User: What surface does this nanobody cover on its target, an Imm33-like domain-containing protein from Paraburkholderia?

Target: MKNKSDTLEDLQKETCRKYDLSAIAPEGTVAVALDTIGKFPIYGERVALKDGEEVSWFFHCKSFFSKVDSYKSVQTEQLKDILPAASKFLGLPHGSGFVLDAEGNEQVWAIQNGAMGVRVQSHI

Starting nanobody: DVQLQASGGGSVQAGGSLRLSCVASQNISSFVFMGWYRQVPGSQRERVALIISKFILYAGSVEGRFTISRDNAKNSIYLQMNNLKPEDSAVYYCRALLNGEYWGQGTQVTVSS

The predicted pose of the binder on its target:
């Protein structure tokens, strides 16, 4: 018997720890290009929030960047139901992103201490 | 620091081709995130074509017309731009990520009707 919030938070922390990052809780709403669900690669980018903005995460599932008006708002807690493979990345800091294929190969880039860079998985 | 030098821009008629080059000051074989962005005055830079590890992604507006590539021996990345349209007119910037973020100074592409 597992609490949904604990499981999702644990996945986020584990993924961030793998890249030597501290998890930052996602906002309550994310943006998803729903017309691309089921395709690969999965691309996610967490943009910096401007004043008054509530959505930082943008996800799409194809080799082409989706147009801005193709994104639909989705409750963050529902992401595990519509795009489960992306849920573990939700804790990546603002300015970060990832790409993931059907075989599970992934690449992450992130801001740490104000510097953008590619992240390599930590074995320890 | 890594320095990136973008070149290959110019003026061309619609339907023409250009090849952009971006030369790095150091070996790029360890760079896993490289790409091309473009900007028109008054707008934000937009993603055009990215190589991220083994993944290649394009803006939908350039699909089938633009091809990104890399040549590690020449420390360069390229953007082959075919069937150019007036809406492709912009300053094109190359970008690379490693332990930091690096941008080229840009090269102007102007496509006339």
């Amino acid at each position: 018997m597992k609490n949904k919030s604990d499981t999702l938070e644990d996945l986020q922390k584990e993924t961030c720890r793998k890249y030597d990052l501290s998890a930052i809780a996602p906002e309550g709403t994310v943006a998803v290009a729903l017309d691309t669900i089921g395709k690969f690669p999965i691309y996610g980018e967490r943009v910096a929030l401007k004043d008054g903005e509530e959505v930082s995460w943008f996800f799409h599932c194809k080799s082409f960047f989706s147009k801005v008006d193709s994104y639909k708002s989705v409750q963050t807690e529902q992401l595990k139901d519509i795009l489960p493979a992306a849920s573990k990345f939700l804790g990546l800091p603002h300015g970060s992103g990832f790409v993931l294929d059907a075989e599970g190969n992934e690449q992450v880039w992130a801001i740490q201490n104000g510097a953008m860079g590619v992240r390599v998985q930590s074995h320890i | 620091d890594v320095q990136l030098q973008a070149s290959g821009g110019g003026s061309v008629q619609a339907g023409g081709s250009l090849r952009l080059s971006c030369v790095a000051s150091q070996n790029i074989s360890s760079f896993v995130f490289m790409g091309w962005y473009r900007q028109v005055p008054g707008s934000q830079r937009e993603r055009v074509a990215l190589i991220i590890s083994k993944f290649i992604l394009y803006a939908g507006s350039v699909e089938g017309r633009f091809t990104i590539s890399r040549d590690n021996a020449k420390n360069s990345i390229y953007l082959q731009m075919n069937n150019l349209k007036p809406e492709d007119s912009a300053v094109y910037y190359c970008r690379a990520l490693l332990n930091g973020e690096y941008w080229g100074q840009g090269t102007q592409v102007t496509v006339s009707s």

Model: It covers target strands bearing Tyr43, Val99, Asp101, Gln107 and Trp109, plus the loop from Ser63 to Phe65. Nanobody numbering is sequential, following no antibody scheme. All structures and binding outcomes here are computed, not measured.

User: In CDR1, binder Phe33 rests on target Trp109; in CDR3, Leu98 forms a backbone hydrogen bond with target Val118. Does F33A+L98H push affinity up or down?

Model: Sharply down, by prediction, with no reliable pose. Alanine probably leaves Trp109 uncovered, though either change could be responsible.

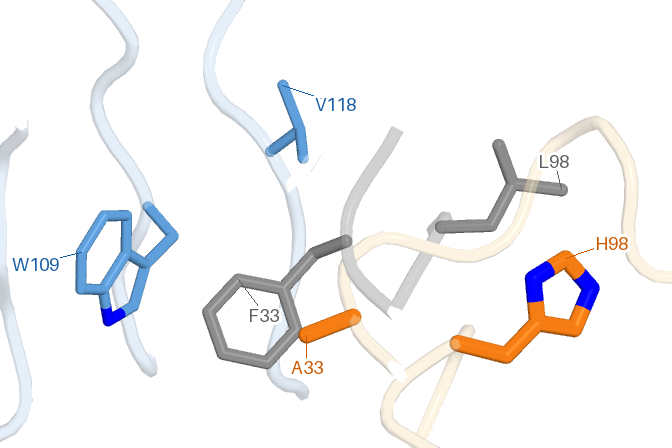
L98H+F33A near target Trp109 and Val118, with old side chains gray, new ones orange and target residues blue. Only one of the repeated predictions is pictured each time, with dashes for its possible hydrogen bonds; the text goes by what most predictions agree on, which may be fewer bonds.

User: Binder Val32 touches target Gln107 and Val118, and Leu97 touches target Trp109 and Met116. Does V32Y+L97F gain or lose affinity?

Model: It loses predicted affinity. Tyr32 keeps only Val118, and Phe97 makes no lasting contact. The rings may fit these spots poorly.

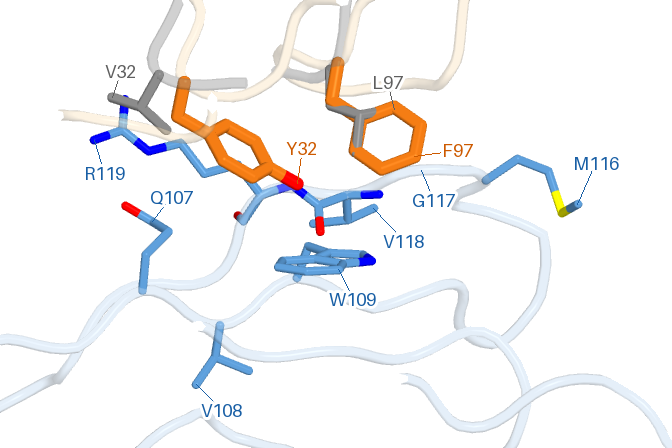
V32Y+L97F near target Gln107, Trp109, Met116 and Val118.

User: Binder Leu50 in CDR2 lies against target Phe65, while Gly100 grazes target Met116. Does L50Q+G100E compromise recognition?

Model: Yes, severely in the model, which finds no convincing complex. Polar glutamine may suit Phe65 less than leucine does.

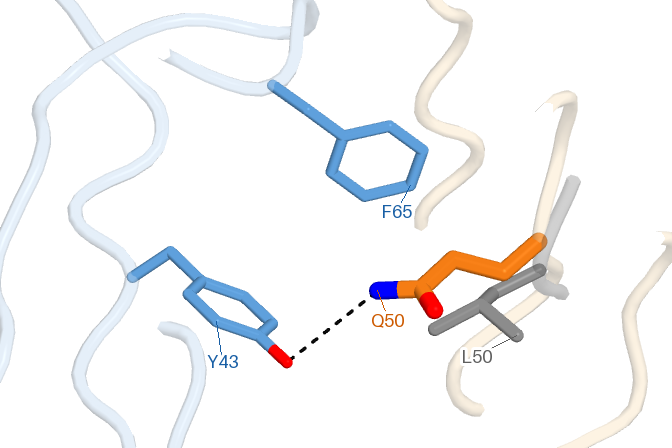
L50Q near target Tyr43 and Phe65.

User: Binder Phe33 meets target Trp109, and Leu57 meets target Tyr43, Ser63 and Phe65. Would F33M+L57K be an upgrade?

Model: No, a large predicted downgrade, without a trustworthy pose. Burying lysine's charge among aromatic rings could be costly, as could losing Phe33's ring.

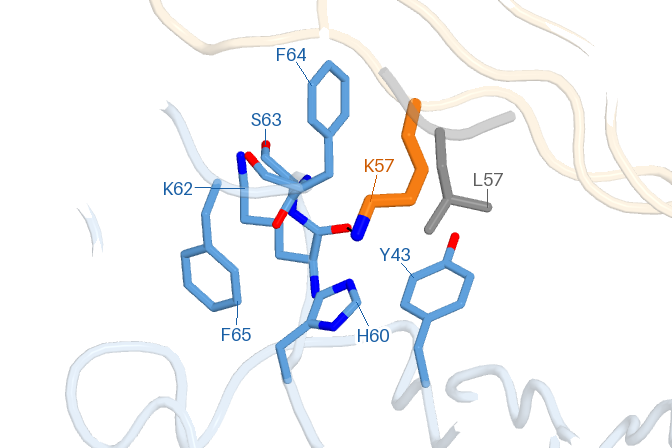
L57K near target Tyr43, Ser63 and Phe65.

User: F33A+L57W alters those same contacts. Would dropping it from the panel mean missing a better binder?

Model: No, predicted binding falls steeply and placement is uncertain. Tryptophan may be too large, but F33A also appears in an earlier losing candidate.

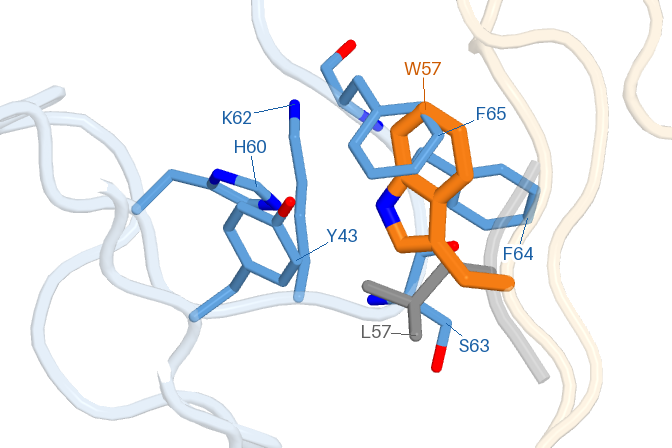
L57W laid onto the earlier pose, near target Tyr43, Ser63 and Phe65.

User: Binder Ile52 touches target Val99, Gln107 and Trp109. Tyr58 rests on target Phe64 and pairs its backbone with Ser63 and Phe65. Would I52T+L57Y+Y58L+L98Y, which also replaces the leucines by target Tyr43 and Val118, raise or lower binding?

Model: Lower it greatly, the model suggests, and no dependable pose emerges. So many changes obscure the cause.

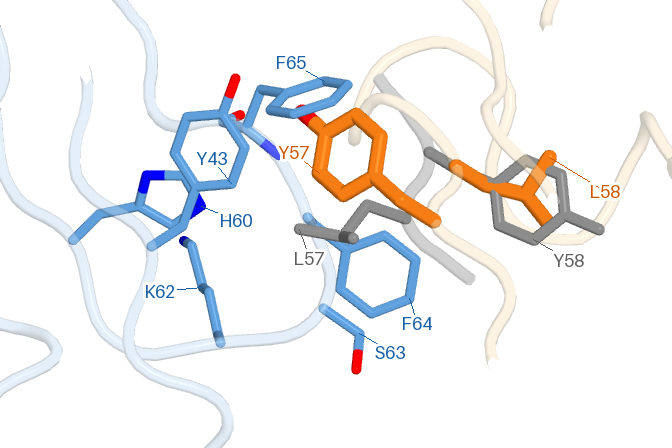
L57Y+Y58L laid onto the earlier pose, near target Tyr43 and Ser63 to Phe65.

User: Does I52S+L98G, replacing that isoleucine and the leucine bonded to target Val118, move affinity up or down?

Model: Far down in the prediction, with the complex unresolved. Serine probably leaves a gap between target Val99 and Trp109, and glycine may loosen CDR3.

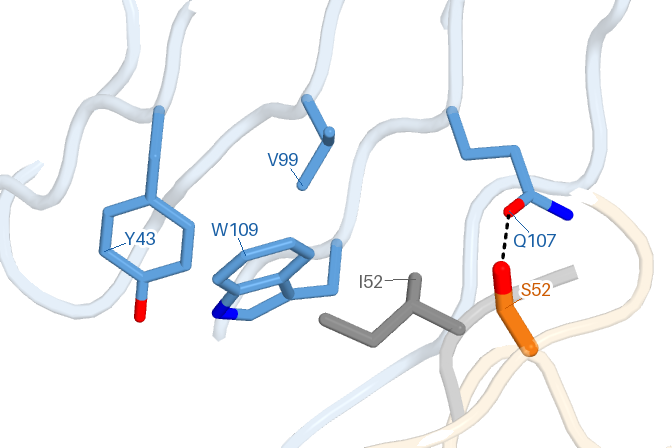
I52S near target Tyr43, Val99, Gln107 and Trp109.

User: Binder Phe55 covers target Pro41, Val99, Leu100 and Asp101. With Leu98 by target Val118 also replaced, does F55E+L98Y gain or lose affinity?

Model: It loses much of its predicted affinity. Tyr98 keeps the backbone bond. Glu55 still reaches Pro41 and Val99 but sits near target Asp101, so repulsion between like charges is a likely cause.

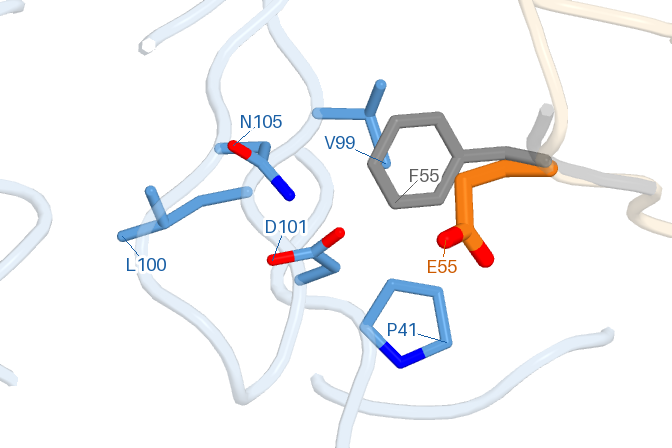
F55E near target Pro41, Val99 and Asp101.

User: Binder Ala59 brushes target Phe64 and Phe65, and Glu101 touches target Met116. Does F55H+A59F+L97F+E101W, which also alters the contacts with target Pro41 and Trp109, compromise recognition?

Model: Yes, badly, by prediction. No credible pose remains to show why, though the added bulk may crowd the interface.

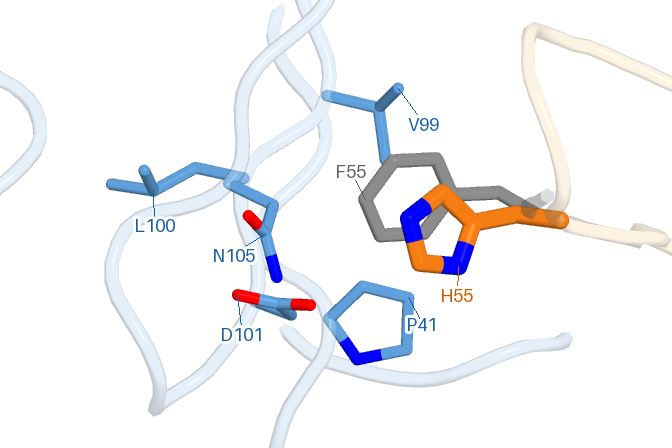
F55H laid onto the earlier pose, near target Pro41, Val99 and Asp101.

User: Binder Lys54 forms a salt bridge with target Asp101 and touches Asn105, while Phe33 sits on target Trp109. Would F33Y+K54T be an upgrade?

Model: Yes, a predicted upgrade, and it becomes the running best. Tyr33 keeps a ring against Trp109, while Thr54 makes no stable contact. The salt bridge appears dispensable, but the contacts don't explain the gain or which change brings it.

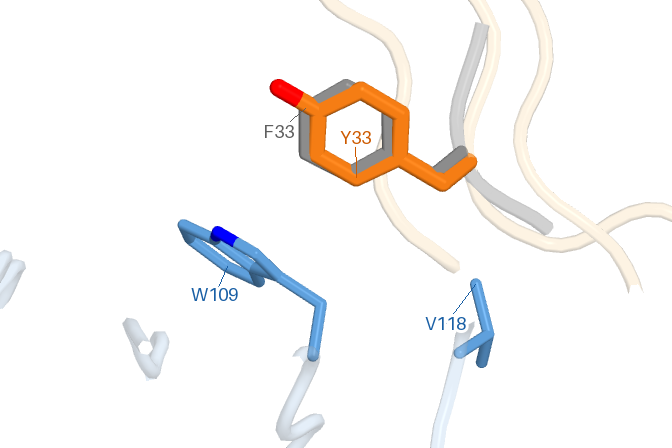
F33Y near target Trp109 and Val118.

User: Binder Val32 and Ser53 touch target Gln107, while Tyr58 and Leu98 make their backbone bonds. Would skipping V32H+S53D+Y58S+L98D mean missing a better binder?

Model: No, modelled binding declines heavily. Asp53 gains a hydrogen bond to Gln107 and Ser58 keeps the backbone pairing, but Asp98 loses its bond to target Val118. That loss may contribute, as may the added charge.

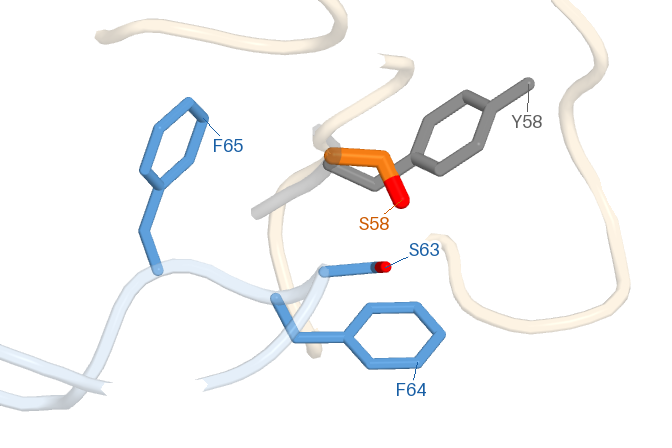
Y58S near target Ser63, Phe64 and Phe65.

User: Binder Tyr33 and Ile52 touch target Trp109, Ser53 touches target Gln107, and Ile56 skims target Ser63. Would Y33F+I52T+S53E+I56Y raise or lower binding?

Model: Lower it markedly, by prediction, leaving no settled pose. Phe33 supports a pose in the starting design, so the CDR2 changes are likelier causes.

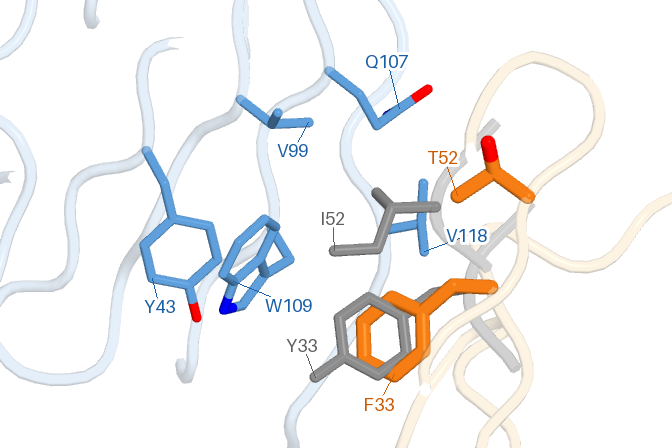
I52T+Y33F laid onto the earlier pose, near target Val99, Gln107 and Trp109.

User: Binder Tyr33, Phe55, Leu98 and Glu101 meet target Trp109, the Pro41 patch, Val118 and Met116, respectively. Does Y33L+F55W+L98R+E101D push affinity up or down?

Model: Well down, as modelled. Trp55 extends to target Asn105, Glu106 and Gln107, and binder Asp101 meets target Ile111. However, Leu33 faces Trp109 without a ring and Arg98 loses the backbone bond, which may outweigh those additions.

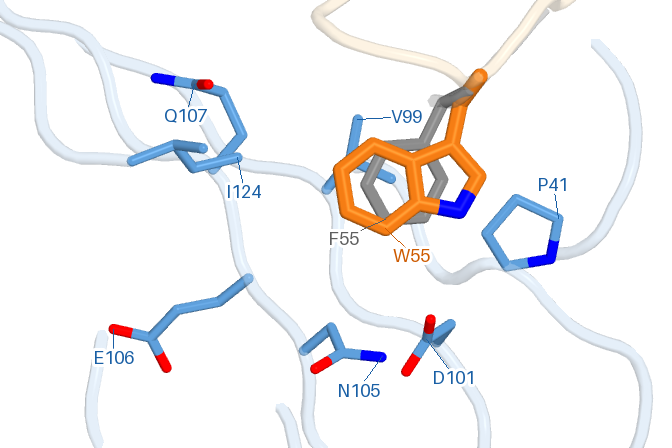
F55W near target Pro41, Val99, Asp101 and Asn105 to Gln107.

User: Binder Phe31 has no regular target contact, Leu57 lies by target Tyr43, Ser63 and Phe65, and Phe55 and Glu101 sit as before. Does F31A+F55W+L57F+E101D gain or lose affinity?

Model: It gains predicted affinity and becomes the running best. Phe57 keeps leucine's partners and adds target Pro41, His60 and Val99. Trp55 and binder Asp101 repeat their new contacts, and Ala31 stays clear. The rings plausibly fill this largely nonpolar surface better, though no change is isolated. F55W+E101D also appears in the previous candidate, so the accompanying changes matter.

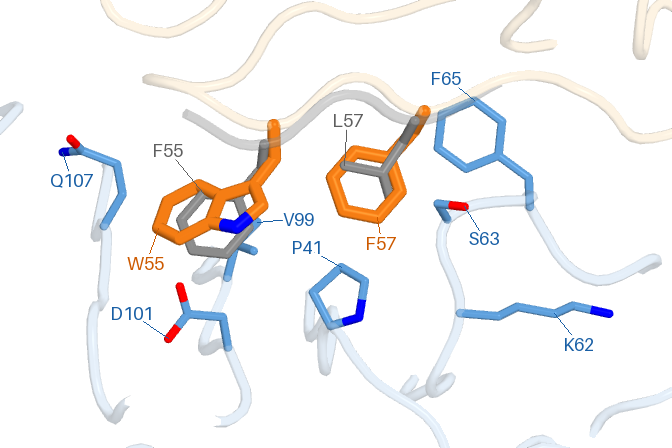
L57F+F55W near target Pro41, Ser63, Phe65, Val99 and Gln107.

User: Binder Ser53 touches target Gln107, and Asn99 has no persistent partner. Does S53G+N99D compromise recognition?

Model: No, predicted recognition is about the same, so the running best stays. Gly53 only grazes Gln107, and Asp99 brushes target Val118. Neither old side chain seems essential.

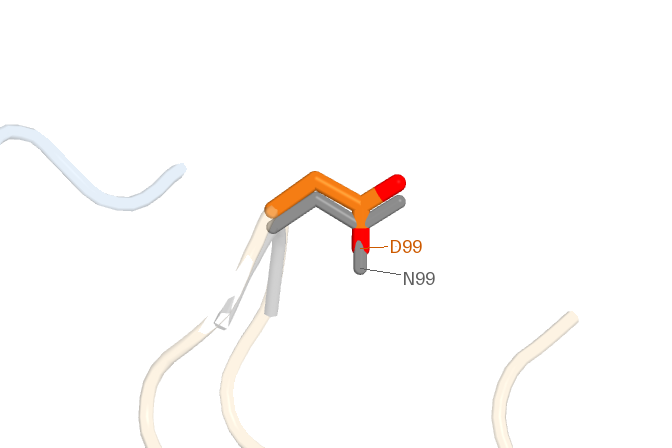
N99D, with no target residue close enough to draw.

User: Binder Ile52 now touches target Tyr43, Val99 and Trp109, Ile56 skims target Ser63, Phe57 fills its site, and Asp101 meets target Ile111. Would I52V+I56V+F57W+D101E be an upgrade?

Model: No, a steep predicted downgrade, with no secure pose. Both candidates carrying Trp57 fare poorly, hinting at a size limit, though trimming Ile52 could also hurt.

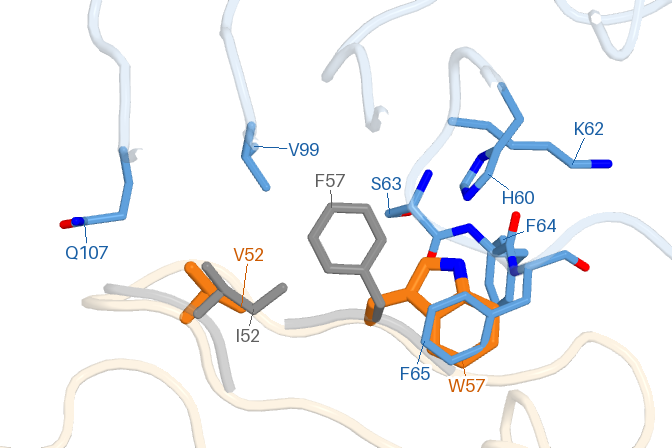
F57W+I52V laid onto the earlier pose, near target His60, Phe65, Val99 and Gln107.

User: Binder Phe57 nestles by target Tyr43 and Phe65, and Tyr58 pairs with the target loop. Would omitting F57D+Y58V mean missing a better binder?

Model: No, expected binding drops sharply. Asp57 forms a salt bridge with target Lys62 and hydrogen bonds to Tyr43 and the Ser63 backbone. But the pose shifts, Val58 loses the backbone pairing, and binder Arg47 loses its bond to Tyr43. The polar contacts apparently cannot make up for this.

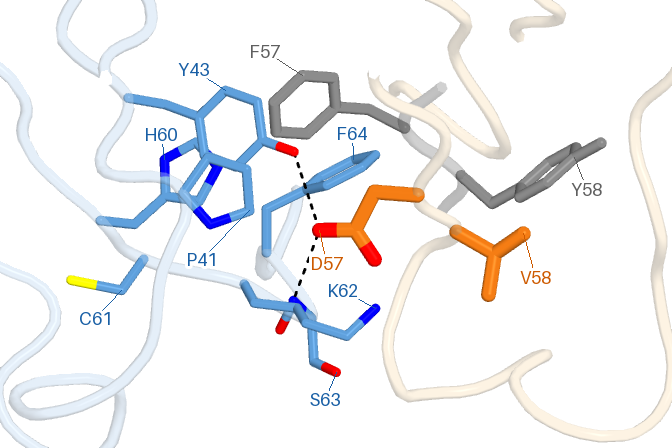
F57D+Y58V near target Tyr43, Lys62, Ser63 and Phe64.

User: Binder Ser53 touches target Gln107, and binder Asp101 touches target Ile111. Would S53Y+D101M raise or lower binding?

Model: Lower it substantially, by prediction, with no reliable placement. Since glycine seems tolerated at 53, tyrosine may be too bulky, though methionine could contribute.

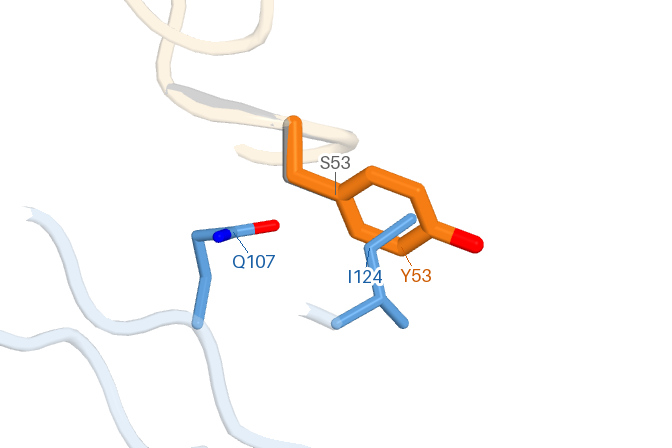
S53Y laid onto the earlier pose, near target Gln107 and Ile124.

User: Binder Ile52 sits among target Tyr43, Val99 and Trp109, while Gly100 has no lasting contact. Does I52Y+G100V push affinity up or down?

Model: Far down, the model indicates, and the pose is uncertain. Tyrosine may overfill the site, or valine may distort CDR3.

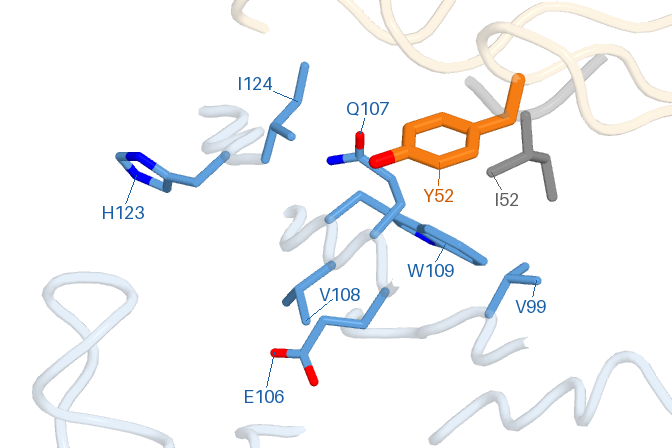
I52Y laid onto the earlier pose, near target Val99, Gln107 and Trp109.

User: Which design is best overall?

Model: The one carrying F31A+F33Y+K54T+F55W+L57F+E101D, which has a confidently modelled interface and better predicted binding than the start.

Final nanobody: DVQLQASGGGSVQAGGSLRLSCVASQNISSAVYMGWYRQVPGSQRERVALIISTWIFYAGSVEGRFTISRDNAKNSIYLQMNNLKPEDSAVYYCRALLNGDYWGQGTQVTVSS

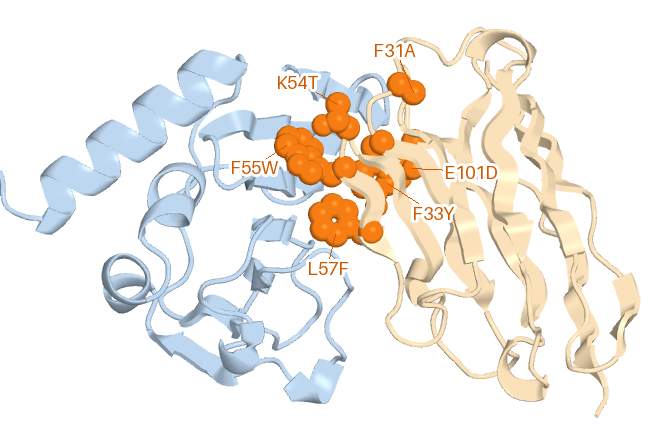
The final complex, with the target pale blue, the binder pale orange and side chains differing from the start as orange spheres.

User: What does this target want from a binder?

Model: The predictions favor a nonpolar, aromatic CDR2: Trp55 spanning target Pro41, Val99 and Gln107, Phe57 against target Tyr43 and Phe65, and Ile52 between target Val99 and Trp109. Binder Tyr33 and Leu97 also cover Trp109, and Leu50 meets Phe65. Polar support comes from binder Tyr58's backbone pairing with the target loop, and from framework Arg47 bonding to target Tyr43 and Glu45.

They favor a small residue at binder position 53 and need no salt bridge from 54. They argue against an acid at 55, a charge or tryptophan at 57, losing the ring at 33, and replacing Ile52 or Leu98. Every candidate combines changes, so these preferences remain inferences.